Teaching a small protein to hold a DUF1540 domain

The target is a DUF1540 domain-containing protein from Flavobacterium.

Target sequence: MKKCPNNDSKNSNEVIGYYNKDGILIYLDSSSKSNLSRNNARLSATCETKECTNWTGKECSIPSKILNNIKNTIIYNSENCIIRDKCRWYYQEGIKICKVCPVIK

Starting binder, the first baseline: DEEQYRRLAEFLRYLIREAKEEGNEERYRKISKILRELRRGKGDEEVIEEVLREILKTMTREEWQEFIKFL

Folding the sequences together gives this model.
């Protein structure tokens, strides 16, 4: 089951990182932690597919919209993403969406 | 392209209006400078891309959610 890297609608969200003062996502270390603050956090939850307003009927519309409007010349550090192997956006677009994911809110 | 320019300019004007209504002088000036940079470029794709990079870092989560609807 795939995970959305930007979903705060569930009680069981995972924290994948926190935004710094410049609005750039800083990923957590590789260790899992419980009871993390949700304040200023990027949250992940199960991709809801057809139940999500961003679902096109066959895929999530978000990563392609972003890539069509942001050139691949922007590169941010995303090495420590804890959900990458199950990420809906990574599944659809590969590493290129991860390079800009830190500025997405 | 011309549509991307129009959409980005429209969204920047929206953000400027909100900053002004909130009394956020710093944000008002920052976003106004970005809009002037966009207009100075007159649709140049390199300018559009640079403006997009700057505003993406500046937006709050709520503004980003509205921006996605524009796309």
């Amino acid at each position: 089951m795939k995970k959305c890297p930007n979903n705060d609608s569930k009680n069981s969200n995972e924290v994948i990182g926190y935004y710094n003062k410049d609005g750039i996502l800083i990923y957590l270390d590789s260790s899992s932690k419980s009871n993390l603050s949700r304040n200023n956090a990027r949250l992940s939850a199960t991709c809801e597919t057809k139940e999500c307003t961003n679902w096109t009927g066959k895929e999530c519309s978000i990563p392609s919209k972003i890539l069509n409007n942001i050139k691949n010349t922007i590169i941010y550090n995303s090495e420590n993403c804890i959900i990458r192997d199950k990420c809906r956006w990574y599944y659809q677009e590969g590493i290129k969406i991860c390079k800009v994911c830190p500025v997405i809110k | 392209d011309e549509e991307q320019y129009r959409r980005l300019a429209e969204f920047l004007r929206y953000l400027i209006r909100e900053a002004k209504e909130e009394g956020n002088e710093e944000r008002y000036r920052k976003i106004s400078k970005i809009l002037r940079e966009l207009r100075r470029g007159k649709g140049d794709e390199e300018v559009i891309e640079e403006v997009l990079r700057e505003i993406l870092k500046t937006m709050t989560r709520e503004e980003w959610q509205e921006f996605i609807k524009f796309l």

Every structure and every binding effect described here is a computed prediction; nothing was measured in a laboratory.

Q: Could I trouble you to assess whether R61V, in the binder's fourth helix, turns this binder into a better or a worse binder?

A: A much worse binder, by prediction, so the baseline stays as it is. In the baseline, Arg61 hydrogen-bonds to the target's Asn6, forms a salt bridge with its Asp8, and both hydrogen-bonds to the backbone of Lys105 and packs against that residue. With Val61 the model cannot settle on a reliable arrangement, so there are no new contacts to read. The likely reason is that valine, short and uncharged, cannot replace the salt bridge or the hydrogen bonds.

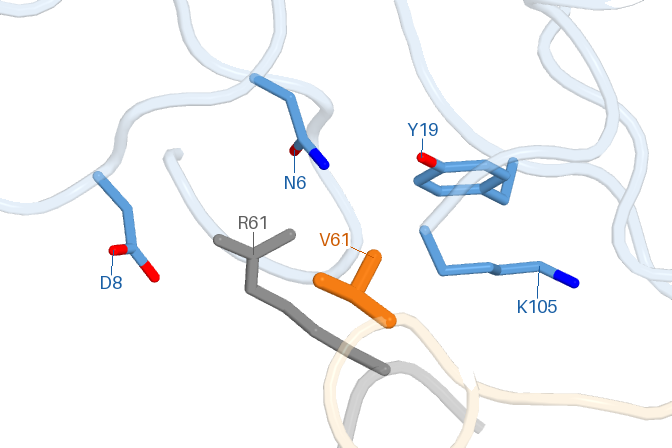
R61V laid onto the earlier design's pose, with the old side chain in gray, the new one in orange, and the target's Asn6, Asp8, Tyr19 and Lys105 in blue. In every panel, a dashed line is a polar contact in that particular model; only those that persist from model to model count as bonds in the text.

Q: What does E49Q, in the third helix, do to binding?

A: It strengthens predicted binding by a large margin, and Gln49 joins the baseline. Glu49 packs on the target's Lys71 and hydrogen-bonds to Thr73. Gln49 keeps the packing but trades the Thr73 bond for hydrogen bonds to the backbone of Asn69 and Lys71. Nearby, the binder's Gln4 and Arg61 gain bonds to the backbone of Asn69 and Asn6, while Lys57 loses its packing on Ile24. An uncharged amide probably suits this stretch of exposed backbone better than a carboxylate does.

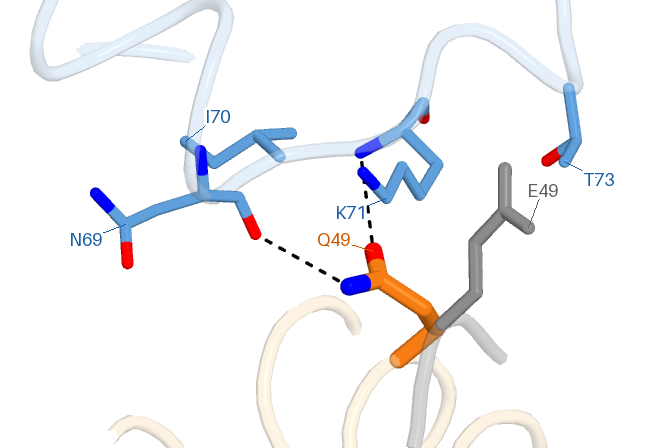
E49Q beside the target's Asn69, Ile70, Lys71 and Thr73.

Q: Would E37M, in the second helix, hurt how this binder sticks to the target?

A: Yes, it's predicted to hurt, and the baseline is unchanged. Neither Glu37 nor Met37 makes a steady contact with the target, so the interface doesn't explain the result. An effect within the binder itself is possible, but nothing here shows one.

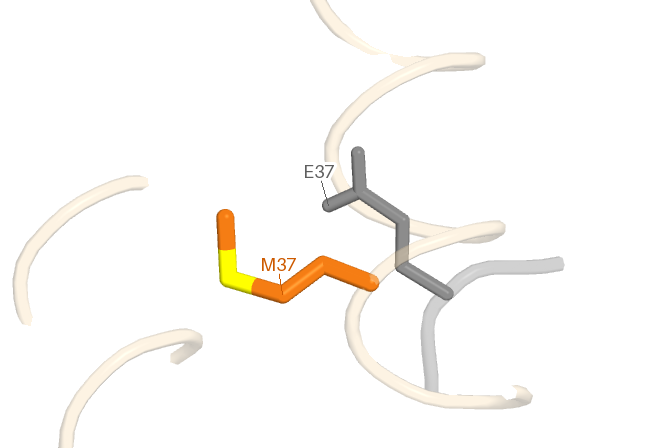
E37M in close-up, with no target residue near enough to be drawn.

Q: Could you judge whether M59I, in the loop between the third and fourth helices, makes a better or a worse binder?

A: A worse one, the model expects, so Met59 stays. Both side chains only graze the target's Lys105. The one listed difference lies elsewhere: the binder's Leu71 no longer packs on the target's Lys65. Perhaps the stiffer, branched isoleucine suits this loop less well, but the contacts give only thin support for that.

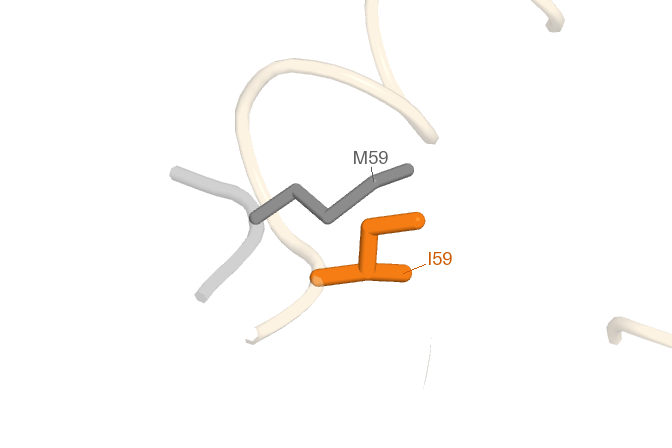
M59I in close-up, with no target residue near enough to be drawn.

Q: What does L71Q, at the binder's tail end, do to binding?

A: It weakens predicted binding severely, and the baseline keeps Leu71. That leucine packs on the target's Lys65 and Asn69. Gln71 still packs on Asn69 and adds a hydrogen bond to it, but loses Lys65. Further off, the backbone of the binder's Leu56 loses its hydrogen bond to Lys105. It seems that one new polar contact doesn't repay the greasy packing given up.

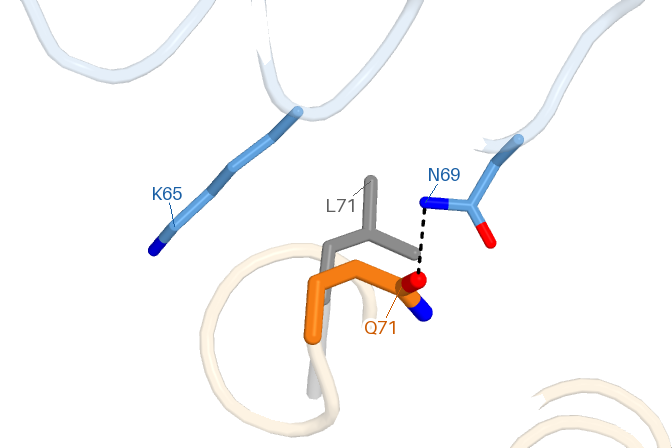
L71Q beside the target's Lys65 and Asn69.

Q: Would K57M, in the third helix, hurt the binder's grip on the target?

A: Yes, a loss is predicted, and Lys57 remains in the baseline. This is a puzzling mutant, because its contacts look better: Lys57 only brushes the target's Asp22, Gly23 and Lys105, whereas Met57 packs on Ile24. One possible reason is the loss of a positive charge close to the negatively charged Asp22. The listed contacts alone don't settle it.

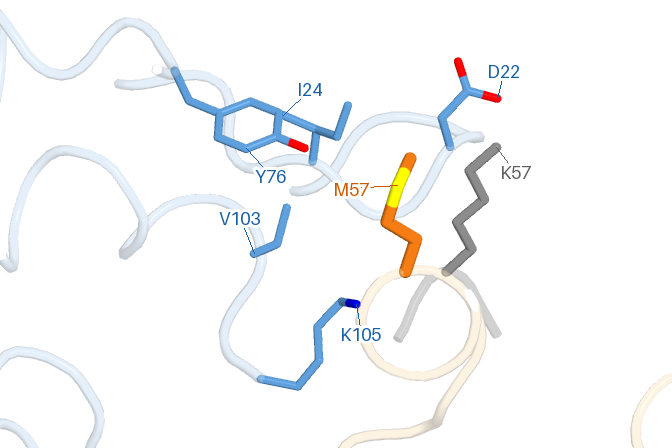
K57M beside the target's Asp22, Ile24, Tyr76, Val103 and Lys105.

Q: Back to position 49, now glutamine. Does Q49F give a better or a worse binder?

A: A far worse binder, according to the prediction, so Gln49 stays. Phe49 still packs on the target's Lys71, but both hydrogen bonds to the backbone of Asn69 and Lys71 vanish. Arg61 also loses its bond to the backbone of Asn6, while Gln65 gains one to the backbone of Lys105. Phenylalanine's side chain cannot hydrogen-bond as the amide did, which probably accounts for much of the drop.

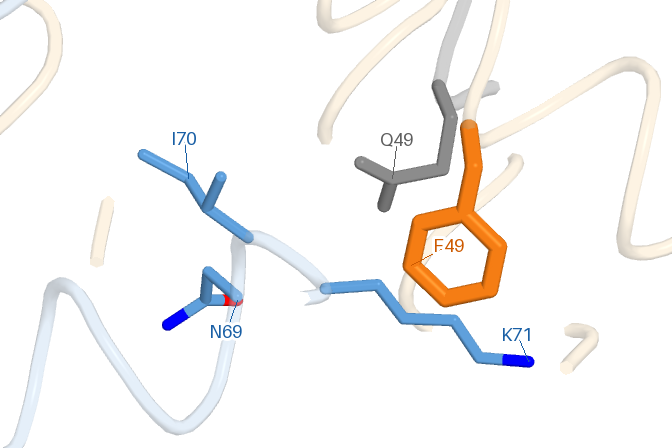
Q49F beside the target's Asn69, Ile70 and Lys71.

Q: What does L56Y, in the third helix, do to binding?

A: It weakens it greatly in the model's estimate, and the baseline keeps Leu56. Tyr56 packs on the target's Ile70 and Val103, which sounds helpful, yet the hydrogen bond from this residue's backbone to Lys105 is gone. A likely reading is that the large ring fits poorly here and shifts the helix's own backbone out of reach.

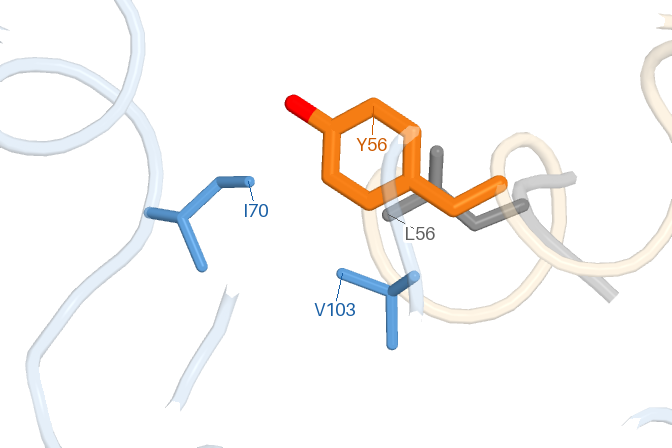
L56Y beside the target's Ile70 and Val103.

Q: Would R53I, also in the third helix, hurt how this binder sticks to the target?

A: No, it's predicted to help, and Ile53 joins Gln49 in the baseline. In the baseline so far, Arg53 hardly meets the target, only grazing Thr73. Ile53 packs on the target's Ile70 and Asn72. Around it, the binder's Gln49 and Leu52 also come to pack on Ile70, and Lys57 packs on Ile24. A greasy side chain plausibly suits the neighborhood of Ile70 better than a charged one.

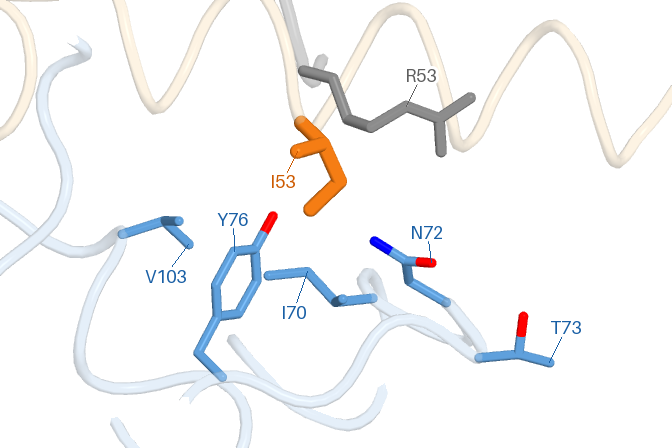
R53I beside the target's Ile70, Asn72, Thr73, Tyr76 and Val103.

Q: Suppose position 49 takes a smaller greasy side chain. Is Q49I a better or a worse binder?

A: Much worse, by prediction, and Gln49 is kept. In the current baseline Gln49 hydrogen-bonds to the backbone of the target's Asn69, Lys71 and Asn72, and packs on Ile70 and Lys71. Ile49 merely skims Asn69 and Asn72, and Leu56 loses its packing on Ile70. As with phenylalanine, a side chain that cannot hydrogen-bond appears to be a poor match for this backbone.

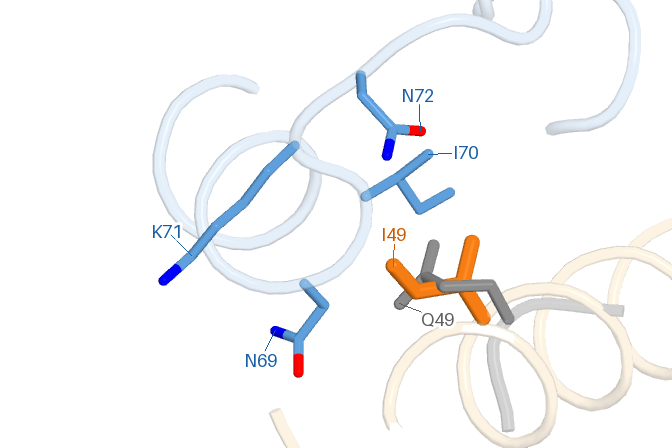
Q49I beside the target's Asn69, Ile70, Lys71 and Asn72.

Q: What does W64Q, in the fourth helix, do to binding?

A: Nothing notable; predicted binding holds steady, and the baseline keeps Trp64. The tryptophan packs on the target's Ile66, Ile104 and Lys105. Gln64 gives up Ile66 but keeps the other two, and adds hydrogen bonds to the backbone of Val103 and Lys105. Elsewhere, Leu56 loses its backbone bond to Lys105 and Leu71 its packing on Lys65. The new polar contacts may roughly offset the lost packing.

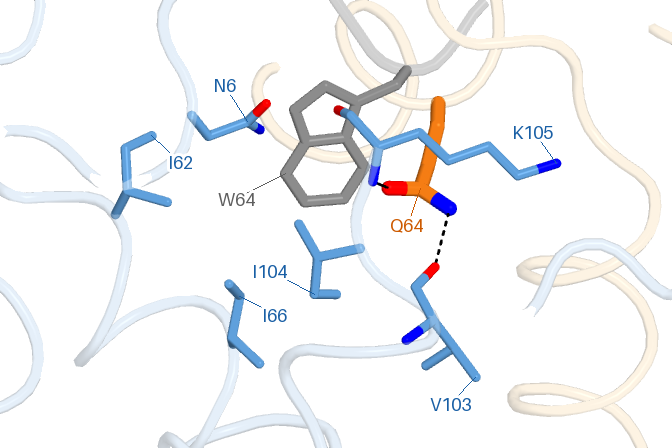
W64Q beside the target's Asn6, Ile62, Ile66, Val103, Ile104 and Lys105.

Q: Would R61D, which reverses the charge at position 61, hurt binding?

A: Yes, and badly, the model predicts, so Arg61 stays. Arg61 is again bound to Asn6, Asp8 and Lys105 on the target. With Asp61 the model finds no arrangement it can trust. A negative side chain facing the target's Asp8 should repel it where arginine attracted it. Valine, merely neutral, also failed in prediction, so losing the attraction may already be costly.

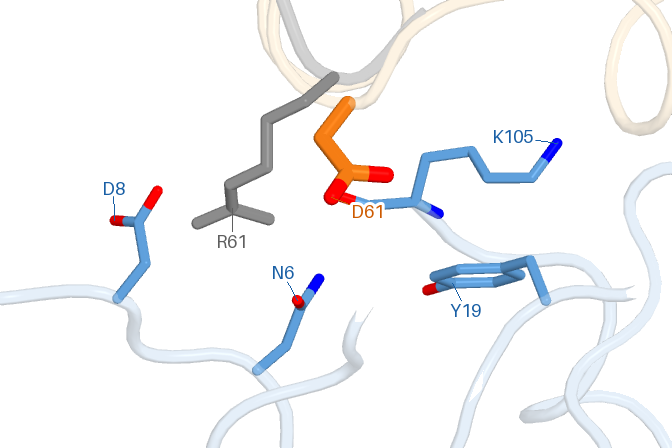
R61D laid onto the earlier design's pose, with the target's Asn6, Asp8, Tyr19 and Lys105.

Q: Could you say whether L52F, in the third helix, makes this a better or a worse binder?

A: Neither; it's predicted to stay comparable, and the baseline keeps Leu52. Leu52 packs on the target's Asn69 and Ile70, and Phe52 holds both and adds Ile66. The binder's Glu45, Trp64 and Ile68 also gain packing, on Lys71, Ile62 and Lys65, but Leu56 loses Ile70 and Leu71 loses Asn69. Both side chains are greasy, which may be why the site accepts either.

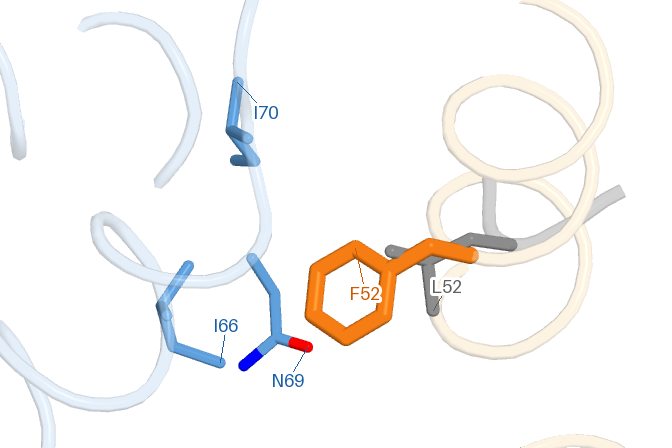
L52F beside the target's Ile66, Asn69 and Ile70.

Q: What does L52R do to binding at that same position?

A: It weakens it drastically, by prediction, and Leu52 remains. Arg52 packs on the target's Asn69 and hydrogen-bonds to its backbone, but no longer packs on Ile70. The binder's Gln4 and Gln49 both lose their own bonds to the Asn69 backbone. A charged side chain is probably a poor partner for the greasy Ile70.

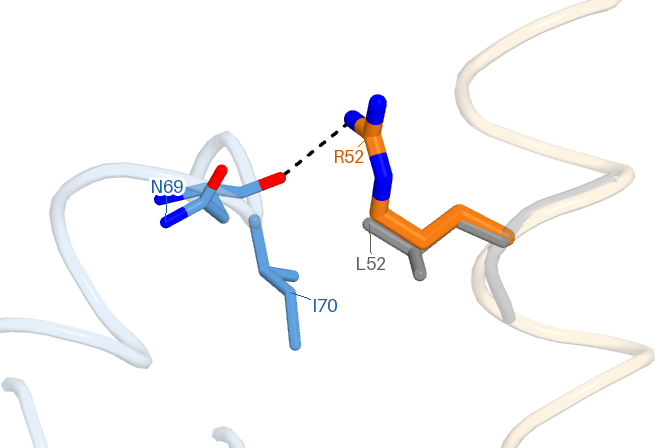
L52R beside the target's Asn69 and Ile70.

Q: Would L56F hurt how the binder holds the target?

A: Yes, a loss is predicted, and Leu56 stays. Yet the listed contacts are identical: packing on the target's Ile70 and Val103, plus the backbone hydrogen bond to Lys105. Since tyrosine also did poorly here, the likely common fault is a ring too bulky for the space, though the contacts can't confirm it.

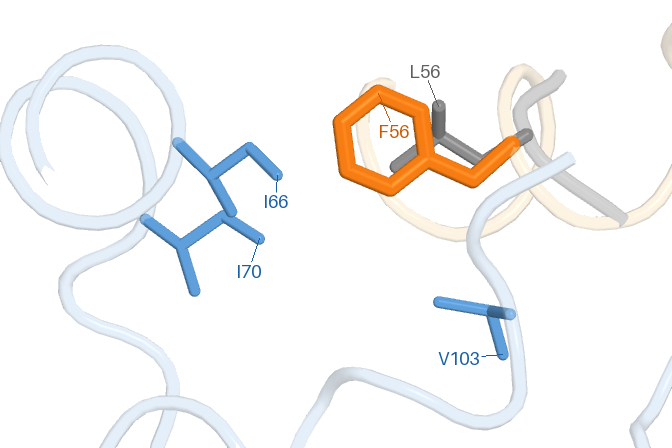
L56F beside the target's Ile66, Ile70 and Val103.

Q: Is K30L, in the second helix, a better or a worse binder?

A: A better binder, the model predicts, and Leu30 joins the baseline. Neither Lys30 nor Leu30 steadily touches the target, and the only listed change is a loss, Leu56's packing on Ile70. The contacts therefore leave the gain unexplained.

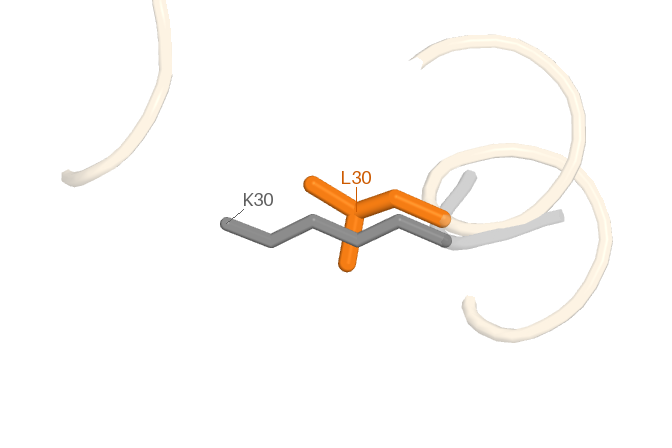
K30L in close-up, with no target residue near enough to be drawn.

Q: What does W64R do to binding?

A: It weakens it severely in prediction, so Trp64 stays. Trp64 packs on the target's Ile66, Ile104 and Lys105 and hydrogen-bonds to the backbone of Lys105. With Arg64 the model reaches no dependable arrangement. Neutral glutamine was tolerated here, so the positive charge, close to the target's own Lys105, is the likelier culprit.

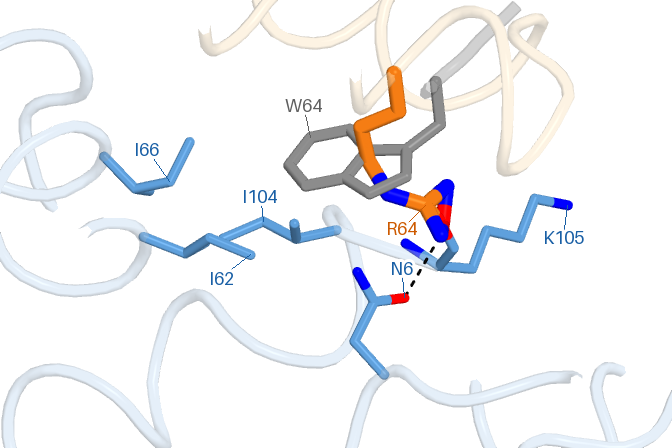
W64R beside the target's Asn6, Ile62, Ile66, Ile104 and Lys105.

The overall best is therefore the baseline carrying E49Q + R53I + K30L, predicted to bind far better than the starting binder.

Final binder sequence: DEEQYRRLAEFLRYLIREAKEEGNEERYRLISKILRELRRGKGDEEVIQEVLIEILKTMTREEWQEFIKFL

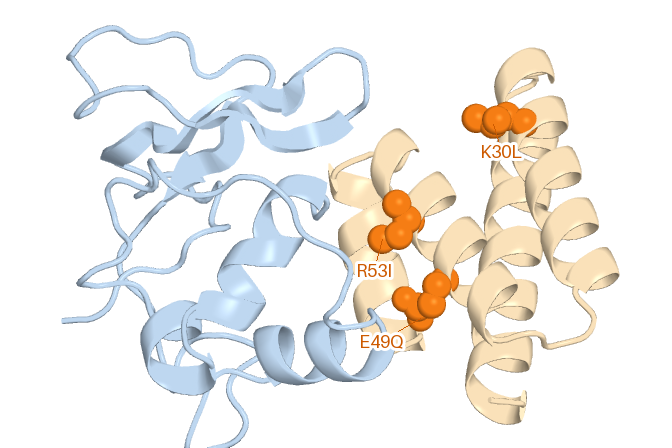
The whole final complex, with the target in pale blue, the binder in pale orange, and the side chains that differ from the start as orange spheres.

Q: So what does this target want from a binder?

A: The predictions favor a greasy face with polar anchors around it. Position 61 wants arginine, for the target's Asp8, Asn6 and Lys105; neutral valine and negative aspartate both fail. Position 49 wants glutamine, to reach the backbone around Asn69 and Lys71; glutamate is weaker, and phenylalanine and isoleucine are much weaker.

Between those anchors, position 52 wants a greasy side chain, leucine or phenylalanine, and not arginine. Position 56 wants leucine rather than a bulky ring. Position 53 favors isoleucine over arginine, and position 71 favors leucine over glutamine. Position 64 accepts tryptophan or glutamine, but not arginine. Position 57 favors lysine over methionine, for reasons less clear.

Avoid, then, charge against the isoleucines, and greasy side chains where the target offers backbone to bond with. Keep some humility about positions 30, 37 and 59, where predictions shift although the side chains scarcely meet the target, if at all: leucine is favored at 30, glutamate at 37 and methionine at 59, and the contacts don't say why.